Editing an antibody Fv against a Sandaracinus amylolyticus immunoglobulin-like domain

The target, a bacterial spore germination immunoglobulin-like domain-containing protein: MRGRTLLIAITCALTAAACGTTPTEMHAEGTQRVPAAKAEIDVEMEGTHRDVDVQVSDLPEPQSLGEDFSRYGVWMIPSGGAPQFVGFLRYQSDIEYGELETRAPLDPVEIVVTAERGEIGTEPSDVVVLRRRID

The starting Fv: VH: QVQLQESGAEVMKPGASVKISCKATGYDQMYDYMEWVKQRPGHGLEWIGEINTNTGRPYYNEKFKGKATFTADTSSNTAYMQLSSLTSEDSAVYYCARTDEDPAYWGQGTTLTVSS VL: DIELTQSPATLSVTPGDSVSLSCRASQSTKSKLHWYQQKSHESPRLLIKYVSKLTSGIPSRFSGSGSGTDFTLSINSVETEDFGMYFCQQLHGIISTFGGGTKLEIK

A model of the two together, with the target as the first chain:
């Protein structure tokens, strides 16, 4: 029984690129700028892409991090590549919660959440809320 | 005042295409995303998809791929949905919406009638 | 896609009755479930967000409960203004879905 269960898990892990129908829960803690923030990042393999759900709790209003901040931006940074803006968190100040569901490539990227000013630029701001690599 | 104002009712022939507009007025966050929803009598609400207006990236419910096409014009704060190859099954009320916000925002609805 | 099944399809009641409307999901919604009211010829109105959070301006006779895949909208002492359609919506994942609706009508 136990050896067969372990063999099934090992076999799935050895073929892991094709086995990804079960969502993977990942976690991240806030930086020193936003130490209370906590993230759950759910990753689900969908054939040619990954579905990613970035959920951030205990997230203060952006204005608390600087008067010009109005939104939280989400970026994906491929290894050795340029940051790519994926969207703003859909932020609910009454429960201090922000969320974005998006798609990611199958290649490894780093998820970075930042406080953002006005119009979004080509680079994330220097006010990082959290970051987490997804492989 | 945050509002979603849709374009007026449309009467179309089968095989045609139609483009429905949704103009957002209010705070800037109102323009970050736009969803589209179909409602036929007796069929309830069907989520068609959404567009990220900042990146131009659409996401479609699989049922509506090839039927619906989303675009956005951030300079006018207007999102668009084009429906192609119209049939009588496309006769419905179409809403633009922001359903993942509090409060949720809905356009007034655009009635599309497809008849020969 | 997560399918939502609402039951009953129609619920006929007398004002003053208390009612419960069911929404069942084909898989977990991670508590990302909203309830809407829609009256004839109007756009939907958000009642409840995230299973149980009553939105601003909605009477306290409305409440939501549930977890996992089973969710309930409750109306304590139905008033004449409450008759209409009720929809659940799930927002887990990129593709959102709605339930088929429950019509609340006067007996």

The site is mostly β-strand. The heavy chain faces Arg71, Phe85, Phe88 and Arg90, while the light chain meets an acidic surface including Asp53, Glu99 and Glu101, plus the loop bearing Asp94 and Ile95. Binder residues carry H: or L:, target residues have no prefix, and numbering is sequential along each chain. All structures and effects come from comparing predicted interfaces, and none is measured. The starting Fv is our first incumbent, the best design so far.

The first variant is H:Tyr59Trp + L:Tyr50Trp, and it is predicted to bind more loosely than the incumbent. H:Trp59 still lies against Arg103 but loses the hydrogen bond to Thr102, while L:Trp50 trades its bond to Gln92 for contact with Ile95 and Tyr97. The missing hydroxyls may matter, though the pose also shifts and neither edit is isolated.

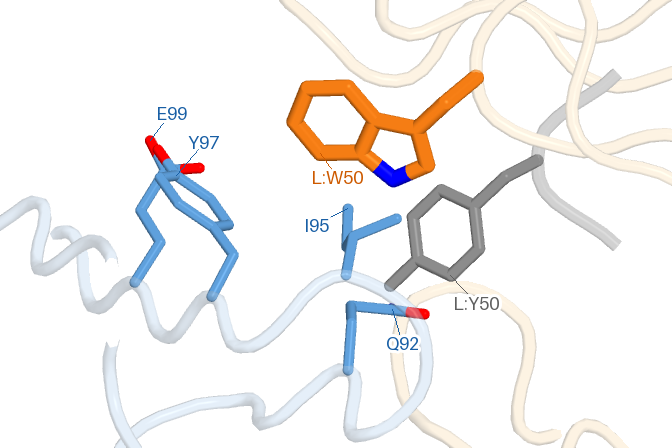
L:Tyr50Trp near Gln92, Ile95, Tyr97 and Glu99, with the old side chain gray, the new one orange and target residues blue. The close-ups each come from a single predicted structure, whose polar contacts are dashed; some don't hold up in repeat predictions, and the text doesn't count them.

H:Tyr33Asp greatly weakens predicted binding. The tyrosine hydrogen-bonds to the Phe88 backbone and rests against Arg90 and Leu100. With aspartate the complex cannot be placed reliably, suggesting that a short carboxylate is no substitute for the ring's reach and surface.

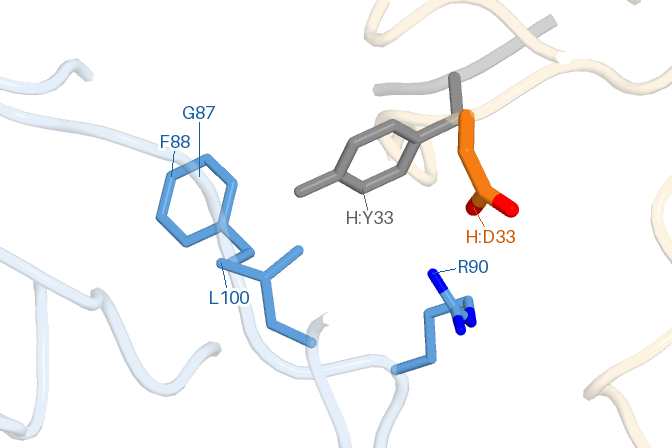
H:Tyr33Asp with Phe88, Arg90 and Leu100.

The Fv bearing L:Gly93Tyr falls far below the incumbent in the prediction. Glycine's backbone hydrogen bond to Glu101 goes, and L:Ile94 makes one instead. The new ring reaches Pro23, Glu44, Asp51, Val52 and Asp53 to no benefit, perhaps because this loop needs glycine's small size or flexibility.

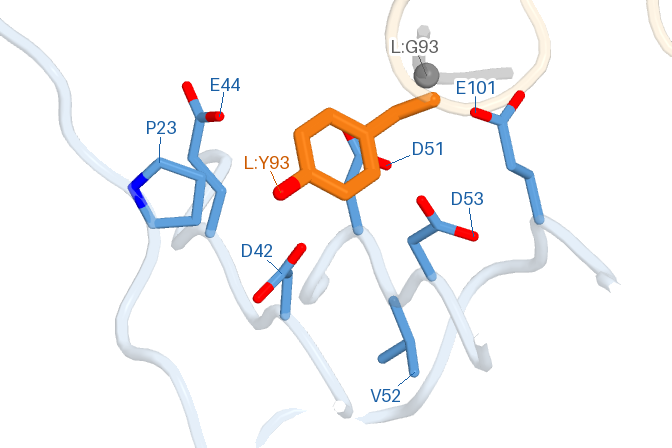
L:Gly93Tyr with Pro23, Glu44, Asp51, Asp53 and Glu101.

With H:Asn52Gln, the modelled grip loosens. Asparagine hydrogen-bonds to the Val86 backbone, whereas glutamine only grazes that residue. The pose shifts and L:Ile94 leaves Glu101 and Thr102, so the longer amide seems a poor fit.

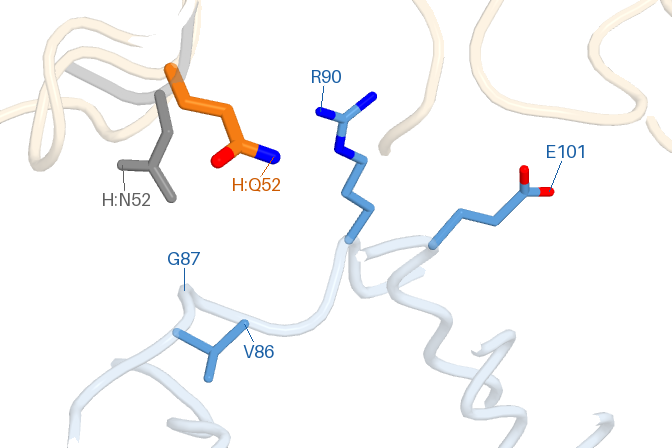
H:Asn52Gln with Val86, Gly87 and Arg90.

H:Glu50Val + H:Asn54Arg amounts to a large predicted setback, with no dependable structure. The pair removes a salt bridge to Arg90 and replaces the asparagine lying against Phe88. It also adds positive charge opposite an arginine-bearing surface, but either edit could be responsible.

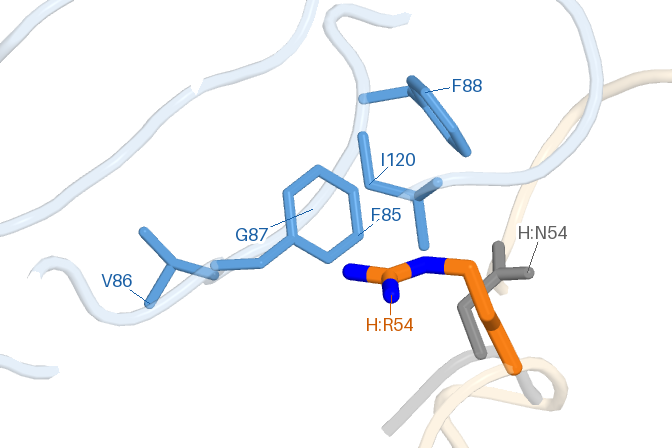
H:Asn54Arg, laid onto the earlier pose, with Phe85, Val86 and Phe88.

Next is H:Asp32Val, a far looser binder by prediction. The aspartate sits against Arg71 and Phe88 and forms a salt bridge with the arginine. Valine cannot supply that charge, which plausibly explains why no convincing pose emerges.

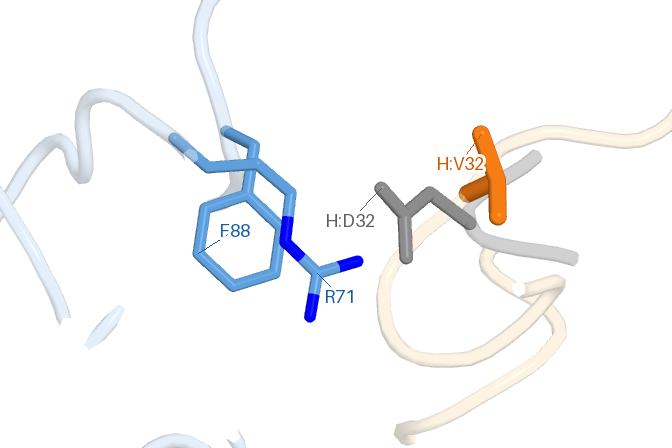
H:Asp32Val, laid onto the earlier pose, with Arg71 and Phe88.

L:Ile95Glu leaves predicted binding about unchanged. Neither side chain touches the target consistently. The pose shifts, L:Lys53 loses its salt bridge to Asp94, L:Tyr50 gains a hydrogen bond to Glu99 and L:Lys32 meets Gln55. With no clear gain, the incumbent stays.

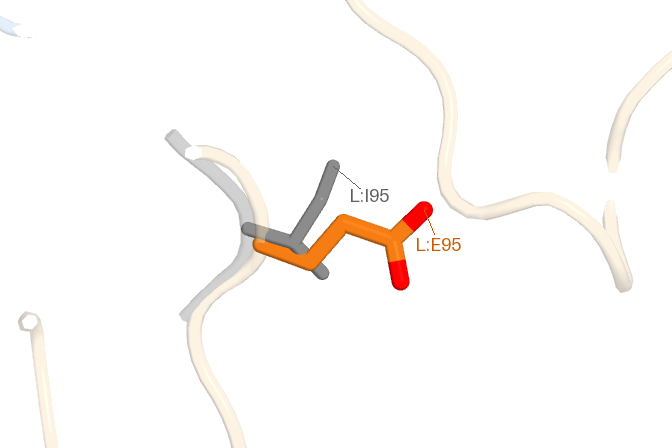
L:Ile95Glu, with the old binder laid onto the new pose and no target residue close enough to draw.

The variant carrying H:Gln29Leu + H:Asn52Phe is computed to underperform the incumbent. Leucine gives up glutamine's hydrogen bond to the Ser70 backbone and its contact with Arg71. Phenylalanine exchanges the Val86 bond for packing against Phe85 and Phe88, in a different pose. Aromatic contact apparently does not repay the lost polar anchors.

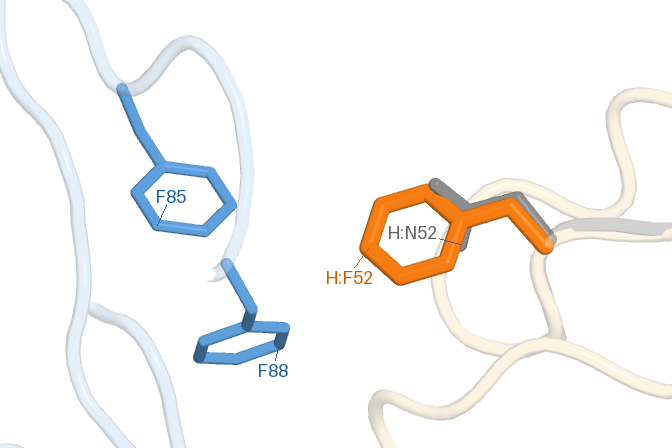
H:Asn52Phe with Phe85 and Phe88, the old binder laid onto the new pose.

H:Gln29Ala loosens the predicted grip sharply and leaves the pose uncertain. Alanine is too short to reproduce glutamine's contacts with Ser70 and Arg71, and this time the edit is alone, which argues that the glutamine matters.

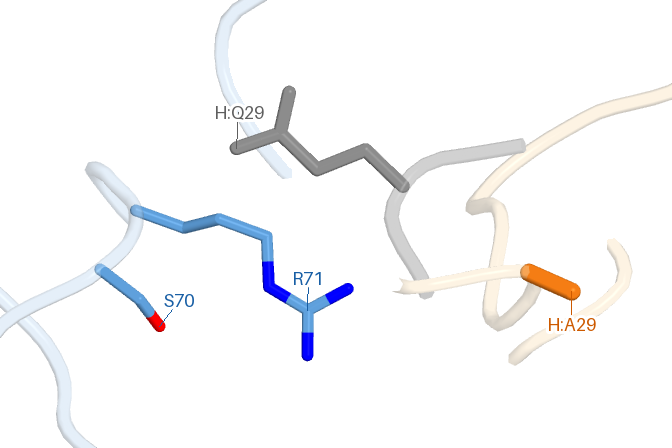
H:Gln29Ala, laid onto the earlier pose, with Ser70 and Arg71.

For H:Asp100Ser + L:Tyr50Ala, the prediction is a severe setback. One edit removes a salt-bridge partner of Arg90, and the other strips away the ring that contacts and hydrogen-bonds to Gln92. No trustworthy complex results, and we cannot apportion the damage.

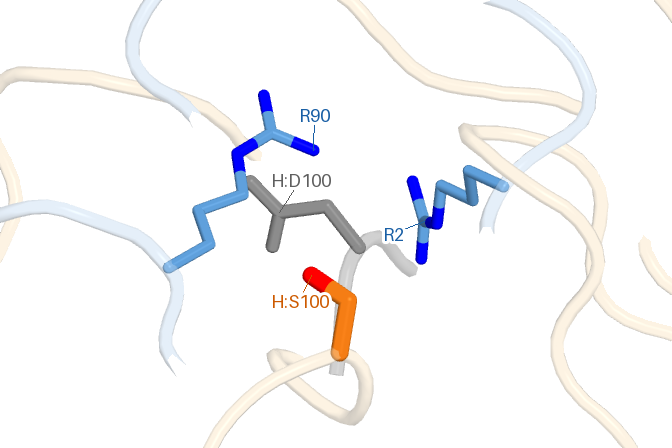
H:Asp100Ser with Arg2 and Arg90.

Then comes L:Lys53Tyr, which is predicted to bind more tightly than the incumbent. The salt bridge to Asp94 gives way to a ring resting on the target's Ile95. L:Tyr50 gains packing and a hydrogen bond with Glu99, and L:Lys32 meets Gln55. Much of that also accompanied the neutral L:Ile95Glu, so the new hydrophobic contact is the likelier source of the gain. This variant becomes the incumbent.

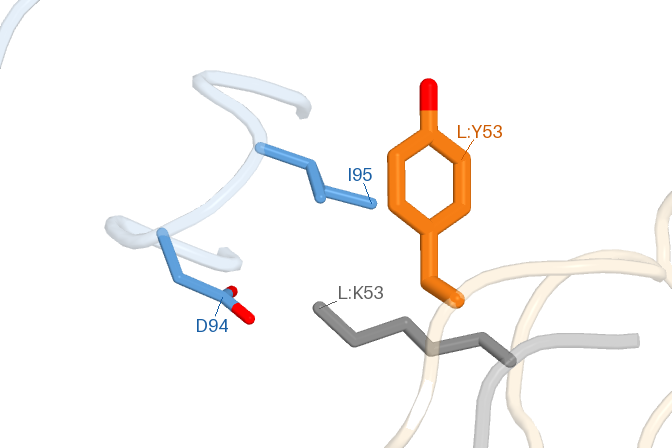
L:Lys53Tyr with Asp94 and Ile95.

On that background, H:Asp102His weakens modelled binding. It removes a like charge near Asp94 and puts histidine against Gln92 and Asp94, both of which look helpful. L:Ile94 does lose touch with Glu101, but the local contacts do not explain the result.

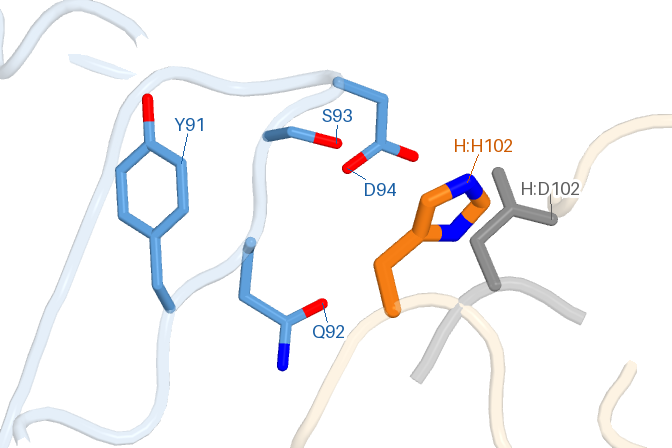
H:Asp102His with Gln92, Ser93 and Asp94.

The Fv with L:Tyr50Arg does far worse than the incumbent in the model. Tyrosine lies across Gln92, Ile95, Tyr97 and Glu99 and hydrogen-bonds to the glutamate. Arginine keeps Tyr97 and forms a salt bridge with Glu99, but lets go of Gln92 and Ile95. Tyrosine's particular fit seems worth more than complementary charge.

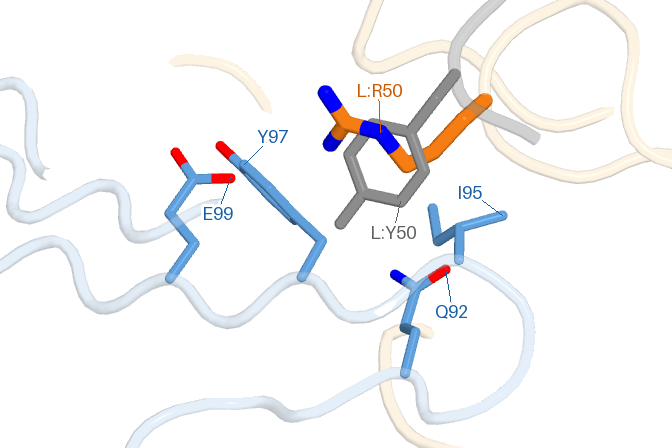
L:Tyr50Arg with Gln92, Ile95, Tyr97 and Glu99.

Altered by H:Glu50Asp + L:Ile94Gln, the Fv has a much looser predicted hold. Aspartate retains the Arg90 salt bridge. L:Gln94 touches Glu101 and bonds to it through the backbone, but abandons Thr102 and Arg103, while L:Lys30 loses its bridge to Glu40. Reduced packing is a plausible cause, though the shorter acid may also contribute.

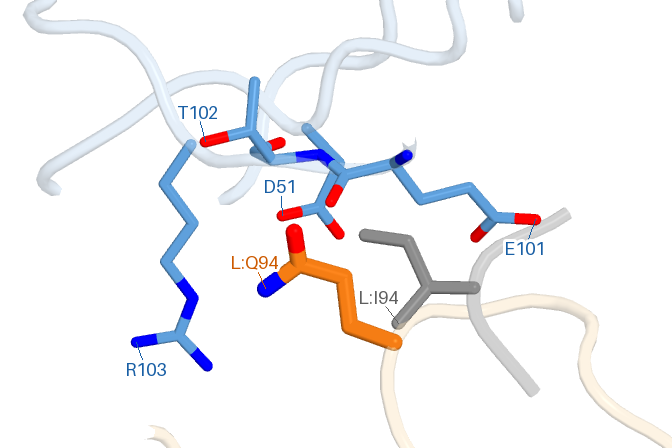
L:Ile94Gln with Asp51, Glu101, Thr102 and Arg103.

H:Tyr33Glu is a large computed setback. Glutamate forms a salt bridge with Arg90 but forfeits the hydrogen bond to the Phe88 backbone, and H:Asn52 and H:Thr55 lose Val86 and Phe85. Taken with the aspartate result, this suggests the position needs tyrosine's ring and hydroxyl more than a charge.

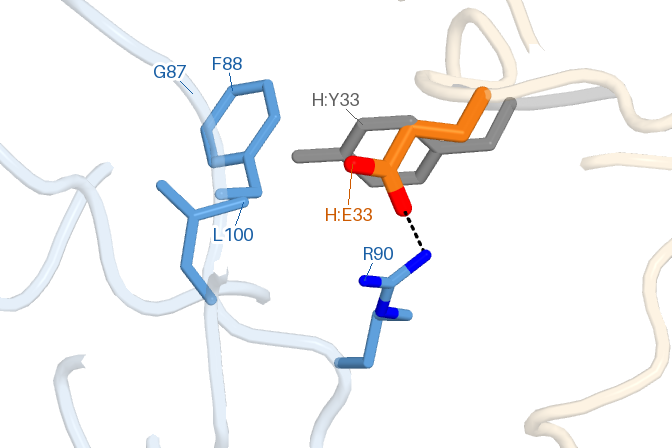
H:Tyr33Glu with Phe88, Arg90 and Leu100.

With L:Lys32Arg + L:Ile94Phe, we get a tighter predicted binder than the incumbent. Arginine preserves the salt bridges to Asp53, Glu99 and Glu101, though it leaves Gln55. Phenylalanine keeps isoleucine's contacts with Glu101, Thr102 and Arg103, extends to Asp51 and adds a backbone hydrogen bond to Glu101. Elsewhere, H:Met30 and L:His92 gain hydrogen bonds, while H:Thr55 and H:Tyr59 disengage. Broader packing may help, but the credit belongs to the pair, and both edits are kept.

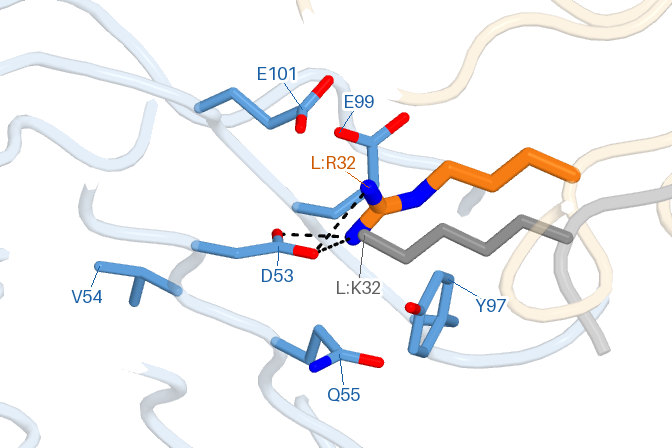
L:Lys32Arg with Asp53, Gln55, Glu99 and Glu101.

The best design therefore carries L:Lys32Arg + L:Lys53Tyr + L:Ile94Phe with the heavy chain unchanged. It is predicted to bind far better than the start, with a confidently modelled interface.

Its sequence: VH: QVQLQESGAEVMKPGASVKISCKATGYDQMYDYMEWVKQRPGHGLEWIGEINTNTGRPYYNEKFKGKATFTADTSSNTAYMQLSSLTSEDSAVYYCARTDEDPAYWGQGTTLTVSS VL: DIELTQSPATLSVTPGDSVSLSCRASQSTKSRLHWYQQKSHESPRLLIKYVSYLTSGIPSRFSGSGSGTDFTLSINSVETEDFGMYFCQQLHGFISTFGGGTKLEIK

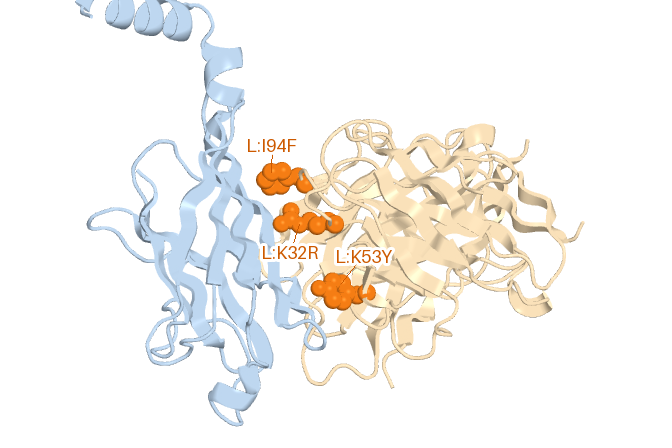
The final complex, with the target pale blue, the binder pale orange and the changed side chains as orange spheres.

On the heavy-chain side, the predictions favor keeping H:Gln29 and H:Asp32 against Ser70 and Arg71, and H:Tyr33 against Phe88 and Arg90. H:Glu50 and H:Asp100 supply acids for Arg90, although they were edited only in pairs. Asparagine is preferred to glutamine at H:52, and aspartate to histidine at H:102.

On the light-chain side, they favor basic residues at L:30 and L:32 facing the acidic strands, glycine at L:93, and aromatics spread over the surface: L:Tyr50 across Gln92 to Glu99, L:Tyr53 on Ile95 and, alongside L:Arg32, L:Phe94 over Glu101 to Arg103. Avoid trimming the polar anchors, adding bulk at L:93, or trading a well-seated tyrosine for a salt bridge.